Nanobody variants against phosphoglycerate mutase

The target was the 2,3-diphosphoglycerate-dependent phosphoglycerate mutase from Pseudomonadota.

Target sequence: MATPAIYLFRHGETEWNIEGRRQGHLNSPLTSRGRLQAQNNARCLKQNSSLAEPIIIYSSPIERARETALIMLNELSISTSSIIFDDRLKESSFGDWEGLTDPEVAERYPVSWQARMMDRWNTRPPSGESYADVNCRVSEWYKEVEFAKTTLVICHGLTSRVLRGIYMGLTHQEVFGLAEPHDGFFKLSRGIVSYIT

Starting nanobody, numbered sequentially along the chain: EVQLVESGGRLVRTGGSLRLSCAASGRTFSIGSVGWFRQAPGKEREVVAAILIKSGETWHADFVKGRFTISRDNAKNTVYLQMNSLKPEDTAVYYCAAMVAGGQGFDFKLYWGQGTQVTVSS

Modelled complex:
């Protein structure tokens, strides 16, 4: 008789997170700390929630999220064959900005950088995705989620903000203010988002 | 402290062309960049193109696919949007906005015009 919830996790810290480089659809390896974060989040989930079967597990297919999901499920003693990888849970593509820091983007692509600052929700990086694009594909996924079962979702910072925004009915400005922690995770239940650490 | 006035919006046929103007007045020396935006009925305002005033460097949204060109005439404190190969989905109120630094690092302020209506008929 547990109330179904969505448990939402960002992948563990990566090398490009340390360097402040935008990853998008590109990837960098989890750091040692990032692997530990994945293990600790799984342990915290086990300690702070009643994970009664059945459980549905979604993950972004991008390597850093996939690796995080594998680490977490190993810690939970859940078969990794149960993970549903879904492209709609990928991070926003940053296109030509991928691999760059914000100062590097501002120097190399000054006008698209300024355009994004003017309209953060609708502006695509060159060859990339906007928040609006990600919101569209995450909304489509969310409409398909069966709320009768506890669901784990392993994804990314921007994608997590968008999902929490959809869940709570937030304005765009409120979404931009949401945190993107690697440590801890979010429980989405009864219209409320709770941070668990 | 910056005022923007858009002009040039009107009814045009599909495939037609139109040039919009955004005239700036007031403290125009403080303008770093200008963007053109549009808002179609029932949709949110979205950026169409942007220009850095000093360098003249431009950016255009993918959905205009080289059909629209932003430009400037600094002597006249005016920014233009040349719109070619117009489609019914380009029907919207078009706004310009100027980005002005607030004098405190990354602080900035946007000044908006009142908008000009573009209607593209089939």
């Amino acid at each position: 008789m547990a109330t179904p919830a969505i448990y939402l996790f960002r992948h563990g810290e990566t090398e490009w997170n340390i360097e402040g480089r935008r990853q998008g659809h590109l990837n960098s390896p989890l750091t040692s700390r990032g692997r530990l974060q994945a293990q600790n989040n799984a342990r915290c989930l086990k300690q702070n929630s009643s994970l009664a079967e059945p459980i549905i597990i979604y993950s972004s297919p991008i390597e850093r999220a996939r690796e995080t999901a594998l680490i977490m499920l190993n810690e939970l003693s859940i078969s990794t064959s149960s993970i549903i990888f879904d492209d709609r849970l990928k991070e926003s593509s940053f296109g030509d900005w991928e691999g760059l820091t914000d100062p590097e983007v501002a120097e190399r692509y000054p006008v698209s950088w300024q355009a994004r600052m003017m309209d953060r929700w609708n502006t695509r990086p060159p060859s990339g995705e906007s928040y609006a694009d990600v919101n569209c594909r995450v909304s489509e996924w969310y409409k398909e989620v069966e709320f009768a079962k506890t669901t784990l979702v392993i994804c990314h910072g921007l994608t997590s903000r968008v999902l929490r925004g959809i869940y709570m009915g937030l304005t765009h400005q409120e979404v931009f203010g949401l945190a993107e922690p690697h440590d801890g995770f979010f429980k989405l239940s009864r219209g409320i988002v709770s941070y668990i650490t | 402290e910056v005022q923007l006035v858009e002009s040039g919006g009107r009814l045009v046929r599909t495939g037609g062309s139109l040039r919009l103007s955004c005239a700036a007045s007031g403290r125009t020396f403080s303008i770093g960049s200008v963007g053109w935006f549009r808002q179609a009925p029932g949709k949110e305002r979205e950026v169409v193109a942007a220009i850095l005033i000093k360098s003249g460097e431009t950016w255009h949204a993918d959905f205009v696919k080289g059909r629209f060109t932003i430009s400037r005439d600094n002597a006249k404190n005016t920014v233009y949007l040349q719109m070619n190969s117009l489609k019914p989905e380009d029907t919207a109120v078009y706004y310009c906005a100027a980005m002005v630094a607030g004098g405190q690092g990354f602080d900035f302020k946007l000044y908006w015009g009142q908008g000009t209506q573009v209607t593209v008929s089939s």

All structures and binding effects described here came from computation, not from measurement.

Round 1 made the swap V34M in the binder's CDR1, where the valine lightly touched target M118. The variant was expected to be a much weaker binder than the start, which remained the running best. It could not be placed reliably on the target, perhaps because the longer methionine did not fit the valine's space.

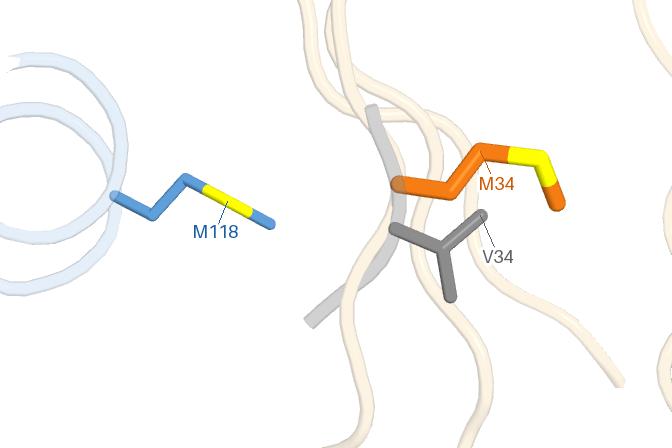
V34M beside target M118, with the old side chain in gray, the new one in orange and the target in blue. Dashes in these pictures mark polar contacts in a single prediction; the text counts only contacts that most of the models share.

Round 2 tried G32N, at a CDR1 glycine with no steady target contact. A stronger binder was expected, and this became the running best. N32 grazed target Q114, and binder L110 now packed against target M118. Replacing a flexible glycine may have steadied the loop and its neighbors.

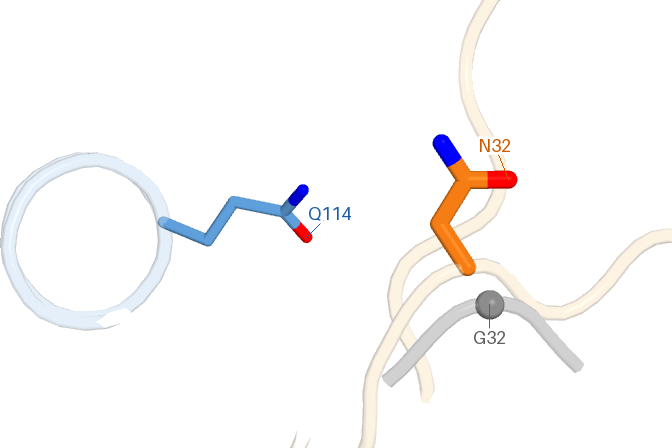
G32N shown with target Q114.

Round 3 introduced A101F in CDR3, where the alanine had no lasting contact with the target. The result was expected to be a much weaker binder and was set aside. No dependable pose emerged, suggesting that the loop, as it then stood, could not accommodate the ring.

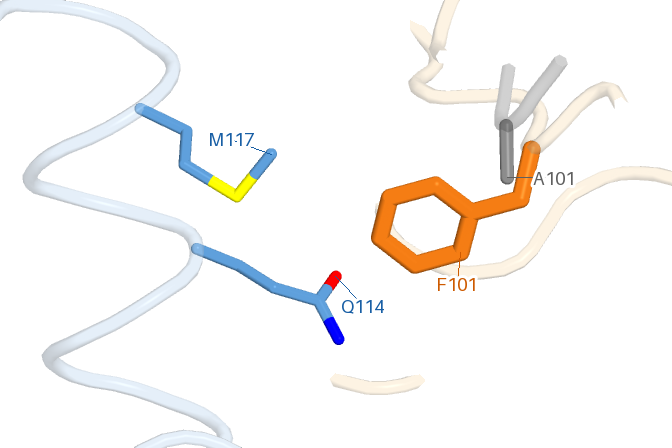
A101F with target Q114 and M117.

In round 4, Q104R replaced a CDR3 glutamine that did not consistently touch the target. Expected binding was about the same, and the glutamine was retained. The arginine found no steady partner either, which probably explained why the added charge mattered little.

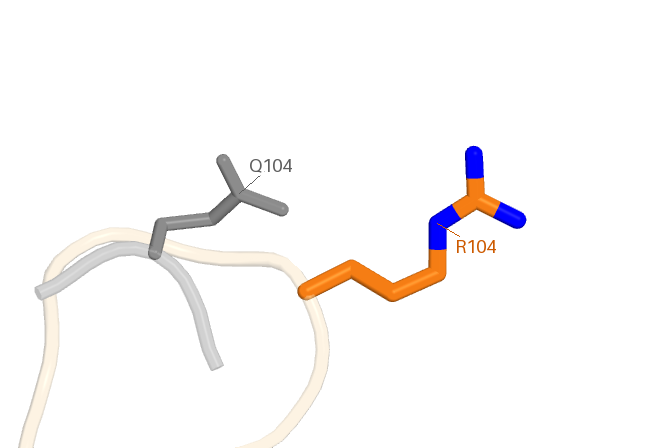
Q104R, with the old binder laid onto the new pose and no target residue close enough to draw.

Round 5 tested G35Y, at a CDR1 glycine in faint contact with target M118. This design was expected to be a far weaker binder than the running best. Its placement was uncertain, and a plausible cause was that tyrosine crowded a spot where glycine had left room for M118.

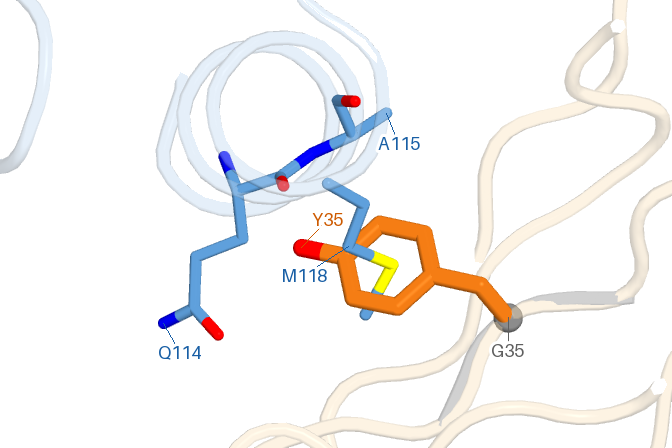
The G35Y variant laid onto the earlier design's pose, with target Q114, A115 and M118.

Round 6 made T58L in CDR2, where the threonine brushed target V111. The swap was expected to give a much weaker binder and was dropped. No reliable complex was modelled. Threonine's branching near the backbone favors an extended strand, so its loss may have unsettled the neighboring binder residues E57 and W59.

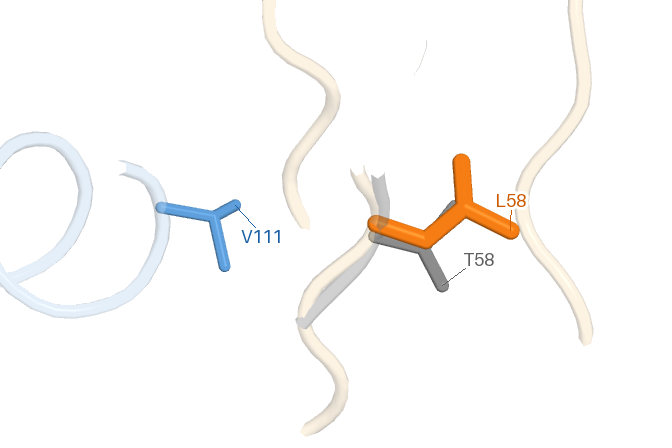
T58L beside target V111.

In round 7, M99F changed a CDR3 methionine that lay against target Q114, M117 and M118. A far weaker binder was expected, so the methionine stayed. The variant had no convincing pose. Although both side chains are hydrophobic, a rigid ring presumably could not follow the helix surface as a flexible chain did.

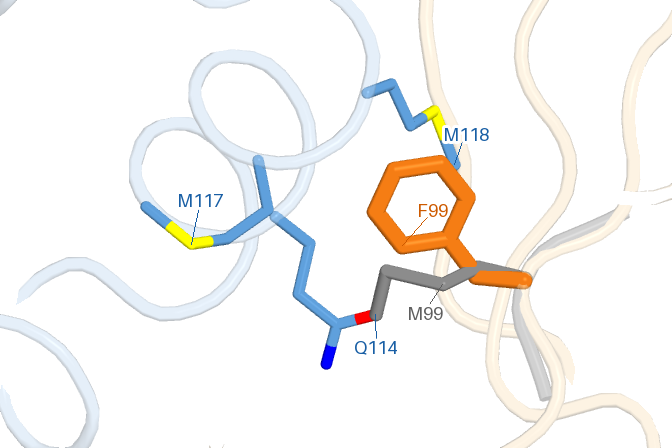
The M99F variant superposed on the earlier design's pose, with target Q114, M117 and M118.

Round 8 tried L110I, at the CDR3 leucine resting on target M118. The variant was expected to be a much weaker binder and was not kept. Its position on the target was unresolved. Because the two residues match in size and differ in branching, shape appeared to matter here.

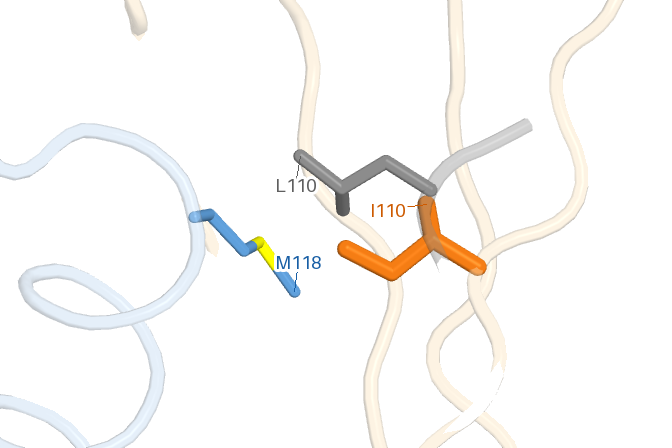
L110I next to target M118.

Round 9 made N32Y, replacing the binder asparagine that grazed target Q114. Expected binding was far weaker, and N32 was carried forward. No trustworthy pose was found, so a position that accepted a small amide may have lacked room for an aromatic ring.

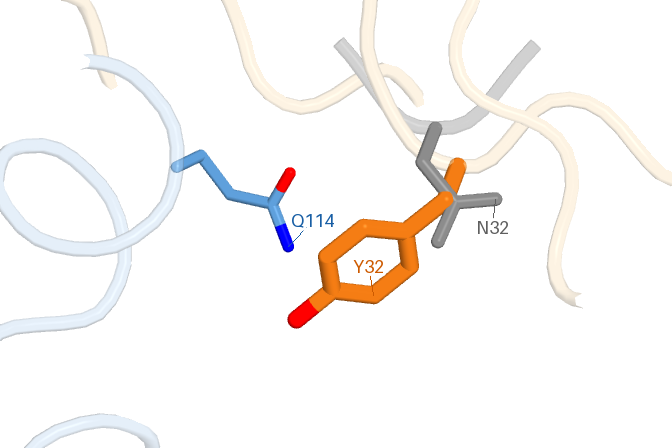
N32Y shown with target Q114.

In round 10, L110N altered the binder leucine that packed against target M118. This was expected to be a much weaker binder, and leucine was retained. The complex could not be modelled with confidence. A polar amide was probably a poor substitute for leucine's close hydrophobic fit to the methionine.

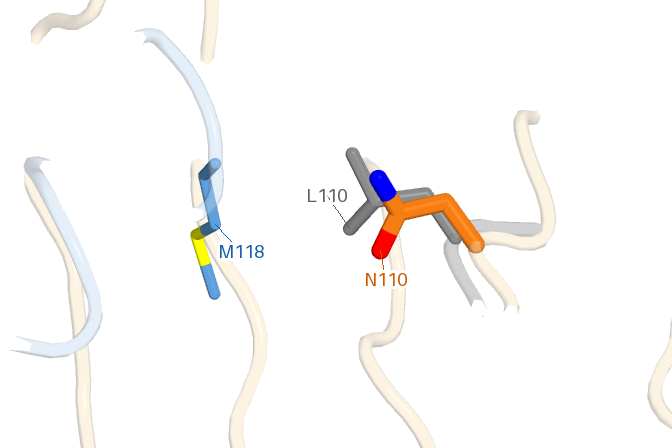
The L110N variant laid onto the earlier design's pose, with target M118.

Round 11 tested W59T in CDR2, where the tryptophan spanned target V111, S112, A115 and T123. The expectation was a far weaker binder, leaving the running best unchanged. There was no settled pose, most likely because threonine was too small to cover a patch running from the helix to the adjoining loop.

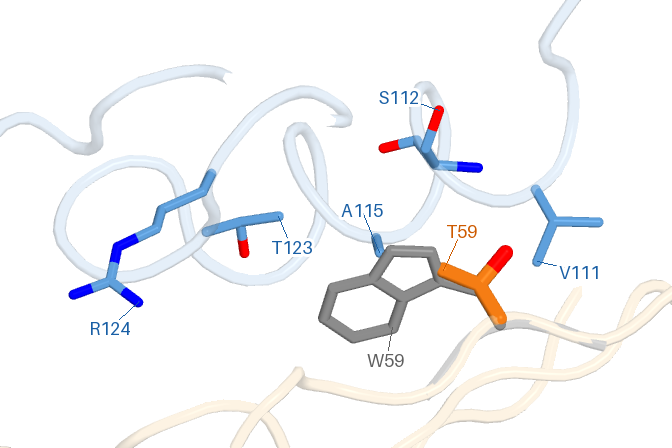
The W59T variant overlaid on the earlier design's pose, with target V111, S112, A115, T123 and R124.

Round 12 introduced T58Y, at the binder threonine that lightly touched target V111. The variant was expected to be a weaker binder and was discarded. Tyrosine also only brushed V111, so the contacts did not explain the loss. As with leucine, the strand may have missed threonine's support, though the penalty was smaller.

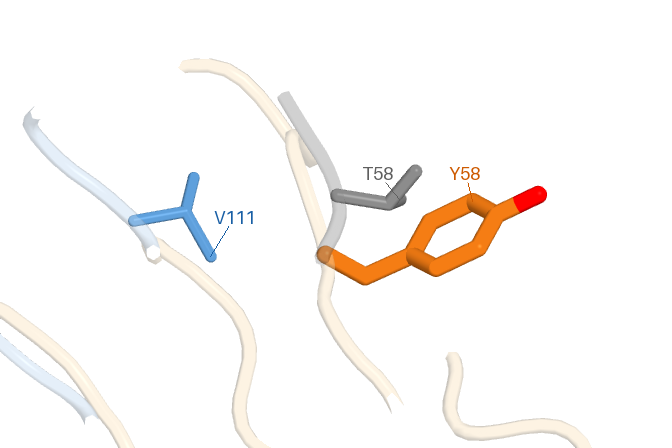
T58Y beside target V111.

In round 13, W59R replaced the binder tryptophan lying across target V111, S112, A115 and T123. A much weaker binder was expected, and W59 stayed. The variant could not be positioned reliably. Arginine is long but charged and flexible, so this result and that of W59T pointed to a need for a broad, largely nonpolar face.

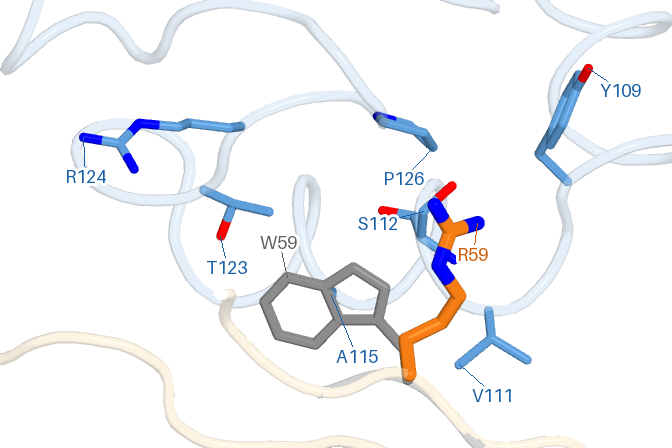
The W59R variant laid onto the earlier design's pose, with target residues including V111, S112, A115, T123 and R124.

Round 14 made E57D, shortening a CDR2 glutamate that packed against target V111. The design was expected to be a comparable binder and was not adopted. Aspartate only skimmed V111, while binder E44 formed a hydrogen bond to target H172, present at the start but absent from the running best. The two changes may have offset each other, or both may have been minor.

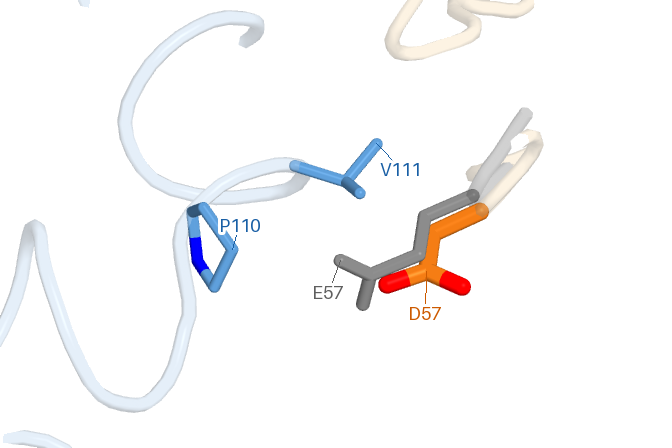
E57D with target P110 and V111.

Round 15 tried G102L, at a CDR3 glycine without a steady target contact. The variant was expected to be a stronger binder and became the running best. Leucine made no steady contact either, but binder E44 regained its hydrogen bond to target H172. That bond had brought no net gain in round 14, so a less flexible CDR3 was a plausible alternative explanation.

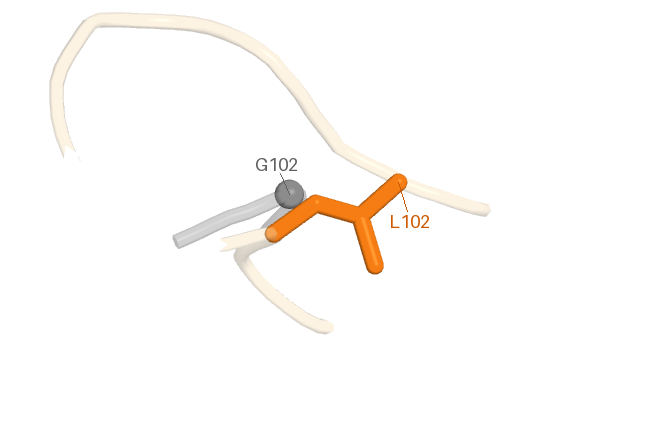
G102L, with no target residue near enough to be drawn.

Round 16 applied A101F to the design carrying G32N+G102L, in which the alanine had no steady target contact. It was expected to be a stronger binder and was kept. F101 packed against target Q114 and M117, binder M99 regained contact with M117, and binder F106 met target A106. Only G102L distinguished this variant from that of round 3, suggesting that the leucine shaped the loop so that the ring could lie on the helix.

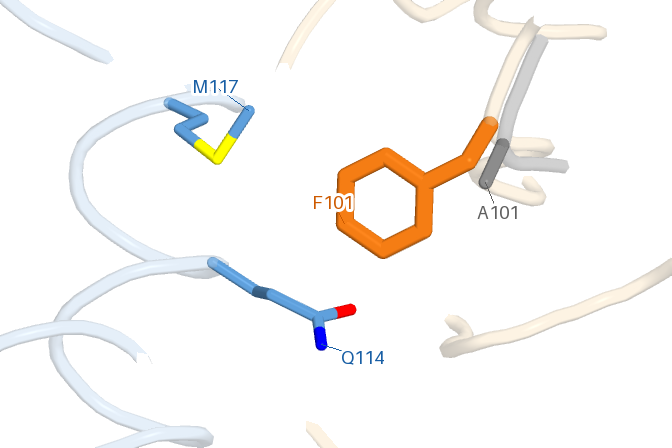
A101F shown with target Q114 and M117.

The best design overall was G32N+A101F+G102L. It was expected to be a much stronger binder than the start, and its interface was predicted with moderate confidence.

Final sequence: EVQLVESGGRLVRTGGSLRLSCAASGRTFSINSVGWFRQAPGKEREVVAAILIKSGETWHADFVKGRFTISRDNAKNTVYLQMNSLKPEDTAVYYCAAMVFLGQGFDFKLYWGQGTQVTVSS

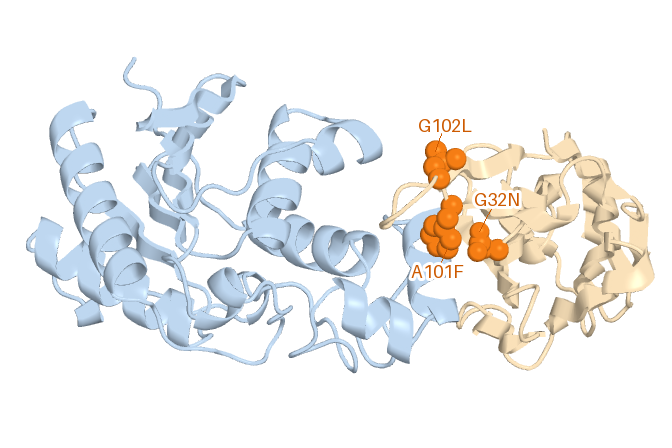
The whole final complex, with the target in pale blue, the binder in pale orange and the side chains that differ from the start as orange spheres.

Taken together, the predictions favored a binder that covered the target's helical stretch from P110 to M118 with closely fitted hydrophobic side chains. Binder F37, M99, F101, F108 and L110 gathered around target M117 and M118, binder L52 and W59 covered the area around target V111, and binder F106 lay against target D102, P103, A106 and W113. Polar contacts completed the model: hydrogen bonds from binder S33, E44 and the V47 backbone to target Q114, H172 and D119, respectively, and a salt bridge from binder D62 to target R124. No swap tested those polar contacts directly.

Among the binder positions that were varied, the predictions favored a broad aromatic residue at 59, a flexible methionine at 99, leucine at 110, asparagine at 32, and phenylalanine at 101 when leucine occupied 102. They were indifferent to E57D and Q104R. They disfavored a large ring at 32, 35 or 99, a longer chain at 34, and the replacements tried for T58, W59 and L110, including one as conservative as leucine to isoleucine.